User: The target is the Niemann-Pick disease type-C2 like protein from Obtectomera.

Target sequence: MALYSSLLFAAFLGCGLAEFNVVTTRLCREVDASACTVNEVRIDPCVNSRLCHLKKGKNAKVSFDFTPQFSTTKLKTGLFGLKNGAEIPFDALYNADACTLTSCPTEAGKTQTLDFSLHIGKKLPTGNFEFKWKLWNEDNESQMCCYRTNVRLV

Starting minibinder: NIFDFLKELSKELNGPQNKELGKQLFEKQKAEFENDDSLSPAKRARLIESLEKYYQVFLRKHKAAAAEGLEAQRQVFRKWLELVDLILAFSGQ

Predicted starting complex, target first:
């Protein structure tokens, strides 16, 4: 019993950690990289880390680590779909209170994680998008974390 | 659907007619947002702001495309049509 349980525990830990897909990201053009580092972005499900295939009508679990170089109790967040030269906000994350999704206050230099389950609407067009995720201090919008990632809606 | 119909119609229009169709699409969609009681005031304002922003982009690019010819202007209209469709699709997100 103990030997069998130990082998299963080790296997589940390895598989569980490997199930989080770290995705390729790019820095946003509008930010000062010194204000915040986005350390790692994970999306589930995602098979191709350079182009996550997200199914319409399903949820995508997003989790990312960031290290702000600013302290605030008023962290805001926004998610945008980029396509055809347009940047269209998701209503679910428009000027939203990020303190419901991550720890607040932030502390300069301290890494923390934001988690969100994003519903992919059935009415969105099939095809390639770039998703842009912003976090910012409401009291000083130049204090911003921002990343972009490529996705394909299916 | 309406967007495929408008795309095909635009192929039969000259530059000024194409611009006018783009304006009519803007005005109709704006009115639909203004009259949609299911939208909160904040969401309605955001959708109209996005629509107005990209309509101004359409006008600027359509004017610039005149020097490149009719097909360039038609491509600008198709991009505008796709953006309106995208704004609508995101209205449920």
């Amino acid at each position: 019993m103990a030997l069998y349980s130990s082998l299963l525990f080790a296997a589940f830990l390895g598989c569980g950690l490997a199930e989080f897909n770290v995705v390729t990201t790019r820095l946003c053009r509008e930010v000062d990289a010194s204000a915040c580092t986005v350390n790692e972005v994970r999306i589930d499900p995602c098979v191709n880390s350079r182009l996550c295939h997200l199914k319409k009508g399903k949820n995508a679990k997003v989790s990312f680590d960031f290290t702000p170089q600013f302290s605030t109790t008023k962290l805001k967040t926004g998610l945008f779909g980029l396509k055809n030269g347009a940047e269209i906000p998701f209503d679910a994350l428009y000027n939203a209170d990020a303190c419901t999704l991550t720890s607040c206050p932030t502390e300069a230099g301290k890494t923390q994680t934001l988690d969100f389950s994003l519903h992919i609407g059935k009415k969105l067009p099939t095809g390639n998008f770039e998703f842009k995720w912003k976090l910012w201090n409401e009291d000083n919008e130049s204090q911003m974390c921002c990343y972009r990632t490529n996705v394909r809606l299916v | 659907n309406i967007f495929d119909f408008l795309k095909e119609l635009s192929k039969e229009l000259n530059g000024p007619q194409n611009k006018e169709l783009g304006k009519q699409l803007f005005e109709k969609q704006k009115a639909e947002f203004e009259n949609d009681d299911s939208l909160s005031p904040a969401k309605r304002a955001r959708l109209i702001e996005s629509l107005e922003k990209y309509y101004q982009v359409f006008l600027r690019k359509h004017k610039a495309a005149a020097a490149e010819g009719l097909e360039a202007q038609r491509q600008v209209f198709r991009k505008w049509l796709e953006l309106v469709d995208l704004i609508l699709a995101f209205s449920g997100q």

None of these binders has been made or assayed, so every structure and outcome is a prediction.

What does the binder edit L83I do?

Expert: It brings a predicted gain, and this mutant becomes the reference, the design that further edits build on and are compared with. In the binder's helix 4, L83 rests against the target's N84 and A86, whereas I83 keeps only A86. The contacts alone don't explain the improvement, though the branched isoleucine may fit this spot better.

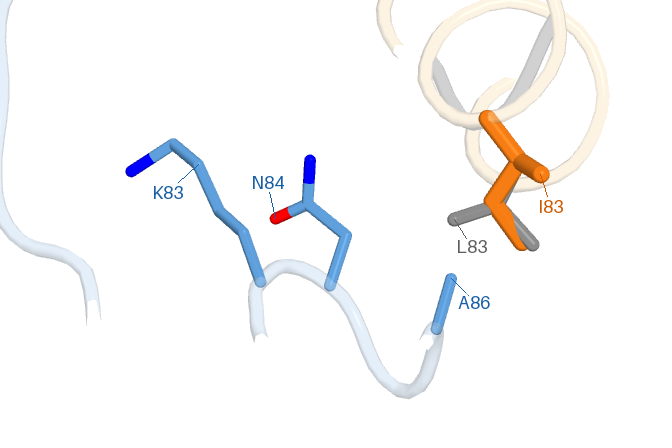
L83I beside target K83, N84 and A86, with the old side chain in gray, the new one in orange and target residues in blue. Dashes in these pictures mark polar contacts in a single prediction; only those that persist from model to model count as bonds in the text.

User: How does Q93E compare?

Expert: Predicted binding is about the same, so the reference keeps Q93. This loop residue at the binder's end lies against target F90 and L124 and hydrogen-bonds to the backbone of target A92, H119 and G121. Glutamate retains the packing and the G121 bond, which may be enough. Elsewhere, the salt bridge from binder K43 to target D91 disappears at no evident cost.

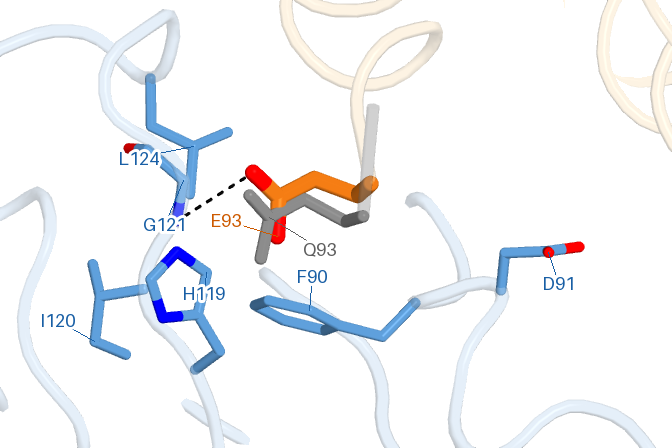
Q93E with target F90, H119, G121 and L124.

User: And K43F?

Expert: That is a predicted loss, and K43 stays. The lysine, in helix 3, forms a salt bridge with target D91. Phenylalanine spreads over target P89, F90, D91 and Y94, but carries no charge, and binder R46 loses its own bridge to D91 as well. The added packing probably cannot make up for leaving that acid without either partner.

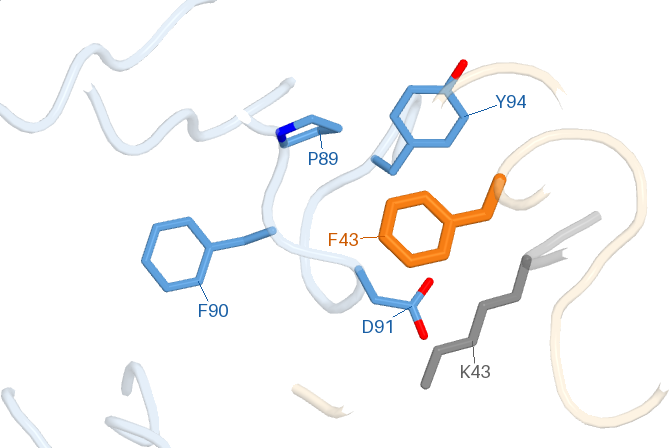
K43F with target P89, F90, D91 and Y94.

User: What happens with F90M in the binder?

Expert: The mutant shows a predicted gain and becomes the reference. In helix 4, the binder's phenylalanine touches target G81, I88, P89, F90, L124 and F129, while methionine meets just I88 and F90. Along the same helix, binder K79 and I83 pick up contacts with target N84, and binder E82 with target K83, although some packing on target P89 and P125 goes. A flexible nonpolar chain may let the helix settle better than a rigid ring does.

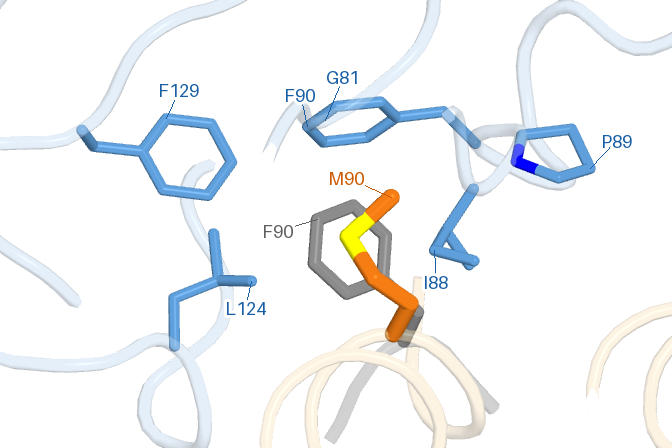
Binder F90M with target G81, I88, P89, F90, L124 and F129.

User: What about Y54S?

Expert: A large predicted loss follows, so the edit is dropped. From helix 3, Y54 lies over target A86 and I88 and hydrogen-bonds to the backbone of target E87. Serine makes no lasting contact with the target. It also has a hydroxyl, but is presumably too short to reach the strand or cover its nonpolar side chains.

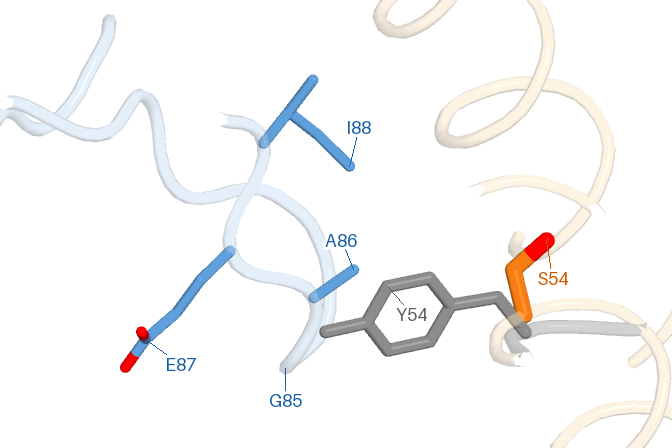
Y54S with target A86, E87 and I88.

User: How does M90E fare?

Expert: It gives a large predicted loss, and the reference keeps M90. Methionine sits against target I88 and F90, but the glutamate mutant cannot be placed reliably on the target, so its contacts are unknown. A likely cause is the cost of pulling a charge out of water into a nonpolar patch.

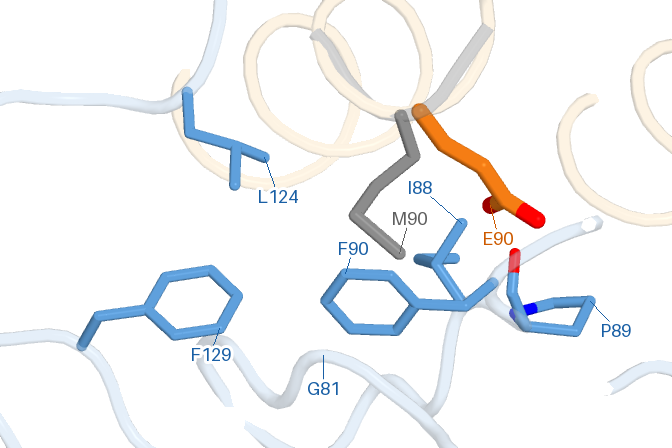
M90E, laid onto the earlier design's pose, with target I88, F90, L124 and F129.

User: What is the effect of L86V?

Expert: The predicted loss is large, and L86 is retained. This helix 4 leucine contacts target L82, K83 and I88. Valine still reaches K83 and I88 and trades L82 for F129, a shift that doesn't by itself account for so big a drop. Being shorter and less suited to a helix, valine may fill the space poorly.

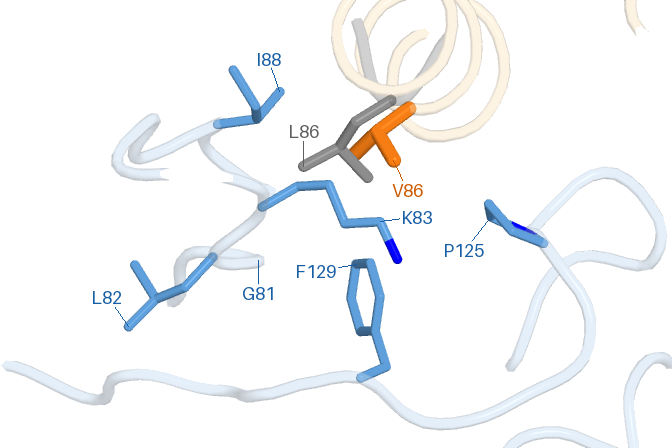
L86V with target L82, K83, I88 and F129.

User: And I83Y?

Expert: This mutant suffers a large predicted loss and is set aside. In the reference, I83 touches target N84 and A86, while tyrosine touches only A86. Binder K79 also lets go of target N84, and binder E82 no longer leans on target K83. Since leucine and isoleucine are both accommodated here, the bulky ring plausibly pushes this stretch of helix away from the target.

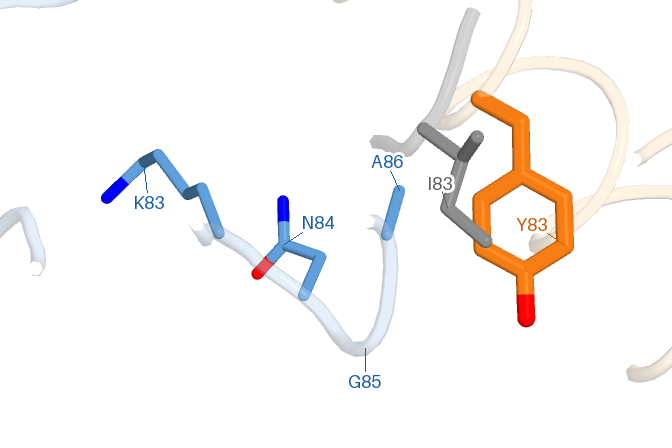
I83Y with target K83, N84, G85 and A86.

User: What does I48L do?

Expert: Predicted binding is essentially unchanged, and the reference stands. Neither residue holds a contact with the target from this helix 3 position, so exchanging similar nonpolar side chains probably leaves the interface alone.

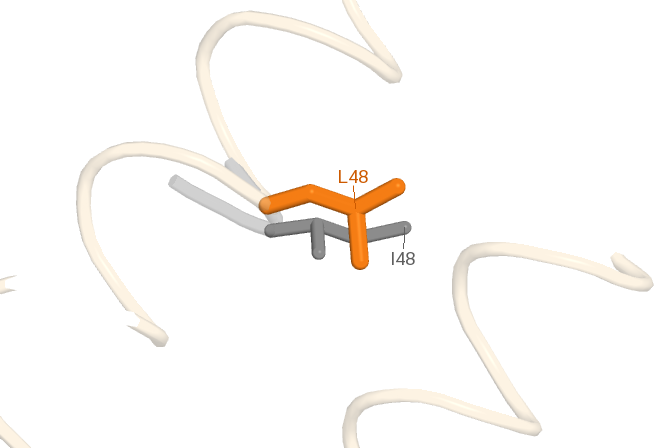
I48L, with no target residue near enough to draw.

User: How about K79D?

Expert: The prediction is neutral, so K79 remains. At this helix 4 position, lysine and aspartate both touch target N84 and hydrogen-bond to it through their own backbone. A backbone bond needs no particular side chain, which may be why reversing the charge is tolerated.

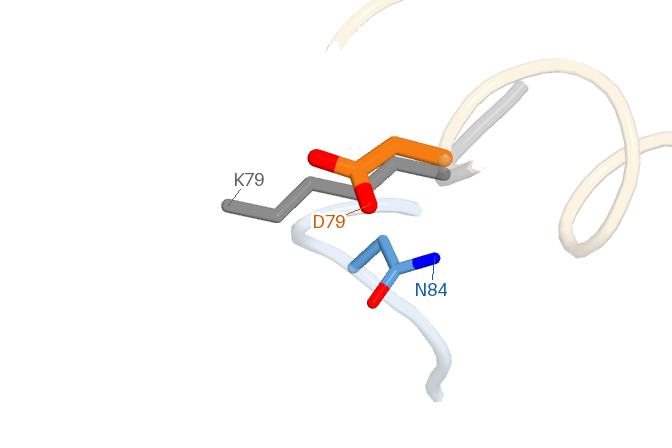
K79D beside target N84.

User: What comes of Y54N?

Expert: It causes a large predicted loss and is not kept. No dependable bound arrangement emerges, so there are no new contacts to set against tyrosine's hold on target A86, E87 and I88. Together with the serine result, this suggests that a small hydrogen-bonding residue cannot replace the ring's reach and surface.

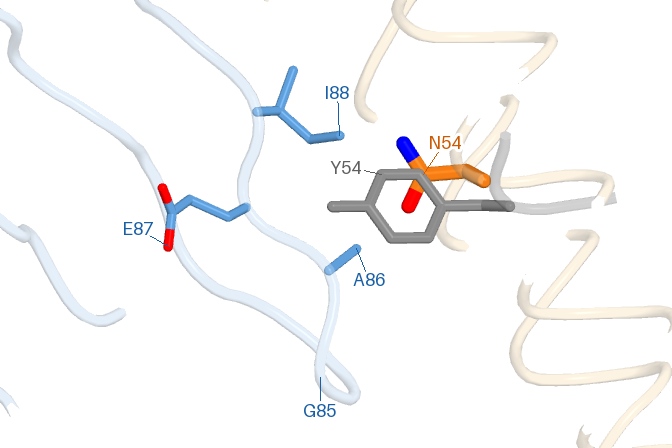
Y54N with target A86, E87 and I88.

User: What about A89G?

Expert: Here there is a predicted gain, and G89 joins I83 and M90 in the reference. Alanine and glycine alike only graze target K123, L124 and P125 from helix 4. The differences lie elsewhere: binder D85 and L86 now rest on target P125, while binder K43 loses its salt bridge to target D91. Glycine usually destabilizes a helix, but removing the methyl group may let its neighbours approach the target loop.

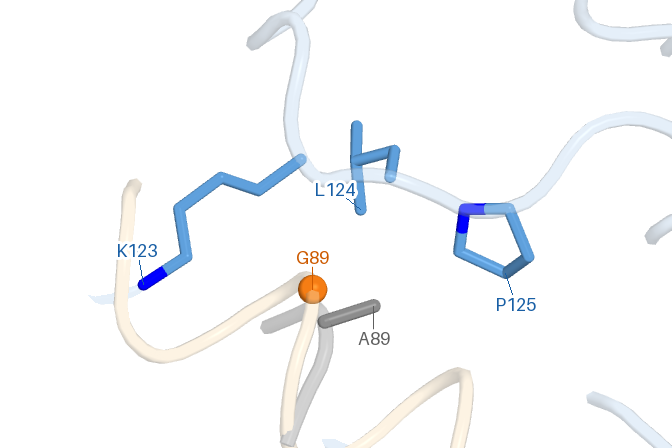
A89G with target K123, L124 and P125.

User: How does Q93H turn out?

Expert: As a predicted loss, so Q93 stays. Glutamine nestles against target F90 and L124 and bonds to the backbone of target H119 and G121, whereas histidine merely brushes target K123. New contacts from binder M90 to target P89 and D91, and a restored bridge from binder K43, do not compensate. The ring seems unable to anchor the binder's end as glutamine and the similarly shaped glutamate can.

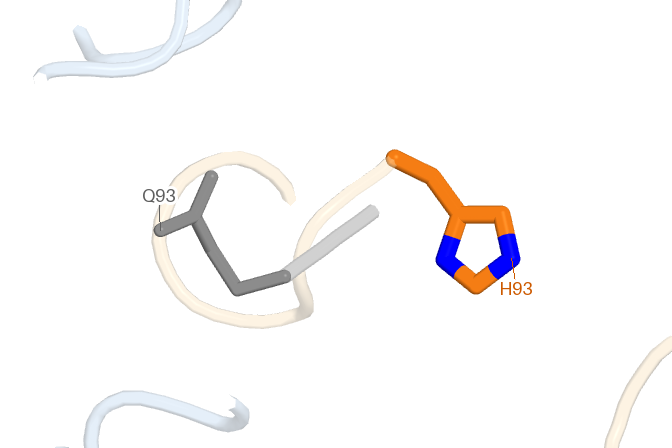
Q93H, with the old binder laid onto the new pose and no target residue near enough to draw.

User: And H62L?

Expert: It makes no appreciable difference to predicted binding, and H62 is kept. Neither side chain engages the target steadily from this site in helix 3. Binder Q93 gains a backbone hydrogen bond with target A92, without apparent benefit.

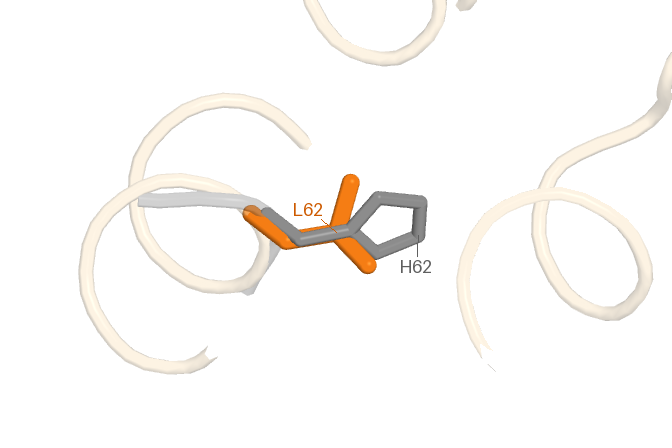
H62L, with no target residue within drawing range.

User: What does R46K do?

Expert: The result is a large predicted loss, leaving R46 in place. From helix 3, arginine forms a salt bridge with target D91 and lies against target Y94. The lysine mutant's placement is too uncertain to read contacts from. Because the charge is preserved, arginine's length and flat, hydrogen-bonding guanidinium group are probably what matter.

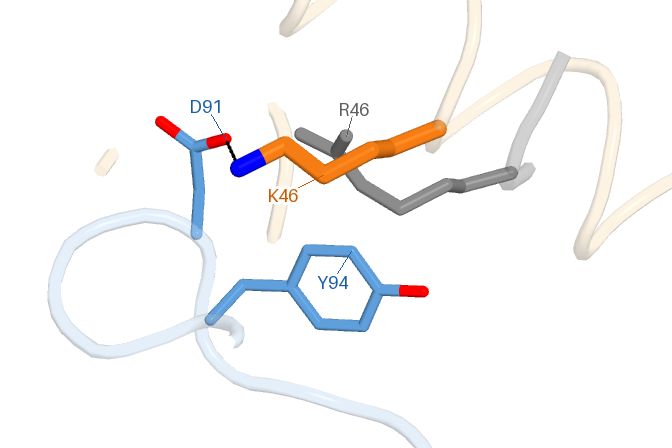
R46K with target D91 and Y94.

User: How does M90Q compare?

Expert: It comes out as a predicted loss, so M90 remains. Glutamine meets target I88, F90 and L124 just as methionine does, and adds a hydrogen bond to the backbone of I88. That bond may not repay the cost of burying a polar amide among nonpolar side chains, which would fit the larger predicted loss with charged glutamate.

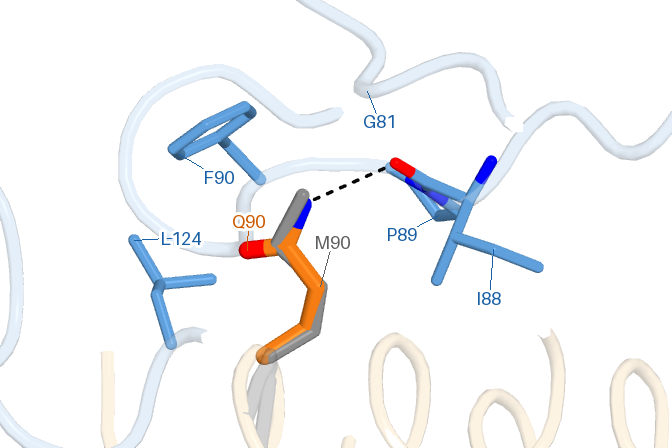
M90Q with target I88, F90 and L124.

User: How does K79D behave in the reference that carries G89?

Expert: Predicted binding again holds level, and the edit is not adopted. Aspartate preserves lysine's packing and backbone hydrogen bond with target N84, supporting the idea that charge matters little here.

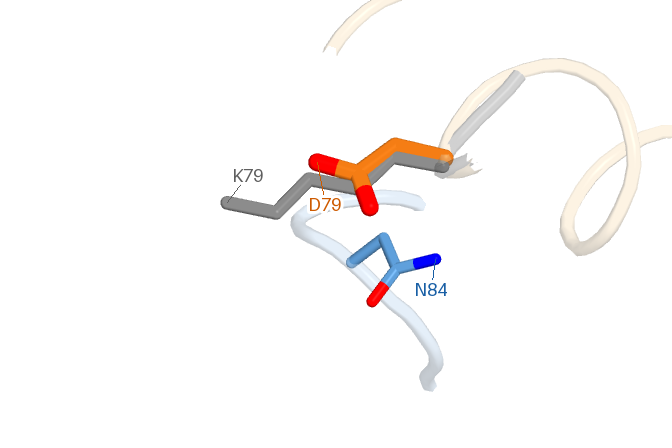
K79D next to target N84.

User: What about S91Q?

Expert: A predicted loss results, and the reference keeps S91. Near the end of helix 4, serine only skims target K123, and glutamine only skims target D91. Binder G92 and Q93 form new backbone hydrogen bonds to D91, and binder K43 swaps its packing on that residue for a salt bridge. These contacts don't clearly explain the loss, though the binder's tail may be shifting to a less favorable position.

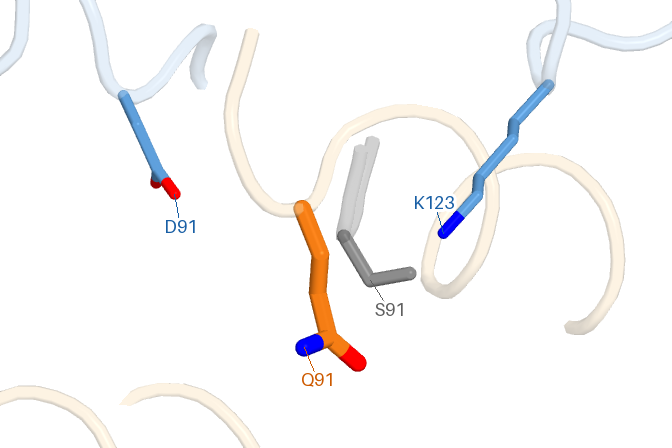
S91Q with target D91 and K123.

User: Which design is best overall, and what does this target want from a binder?

Expert: The best carries L83I, F90M and A89G, with a large predicted gain over the start and a confidently modelled interface.

Final minibinder: NIFDFLKELSKELNGPQNKELGKQLFEKQKAEFENDDSLSPAKRARLIESLEKYYQVFLRKHKAAAAEGLEAQRQVFRKWLEIVDLILGMSGQ

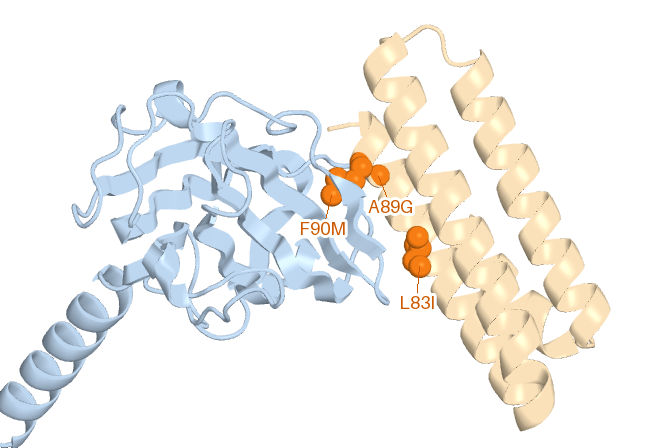
The whole final complex, with the target in pale blue, the binder in pale orange and the side chains changed by L83I, F90M and A89G as orange spheres.

The predictions favor a nonpolar face on binder helix 4: isoleucine at 83 against target N84 and A86, leucine at 86 against target I88, P125 and F129, and flexible methionine at 90 against target I88, F90 and L124. Glycine at 89 may make room for that face to settle. On helix 3, they favor tyrosine at 54 over the target's A86 to I88 strand, arginine at 46 for target D91 and Y94, and lysine over phenylalanine at 43. At the tail, glutamine or glutamate at 93 reaches the backbone of target G121.

The binder choices to avoid, by these predictions, are small polar residues at 54, lysine at 46, a bulky ring at 83, valine at 86, polar or charged side chains at 90, glutamine at 91 and histidine at 93. Positions 48, 62 and 79 tolerate the edits tried.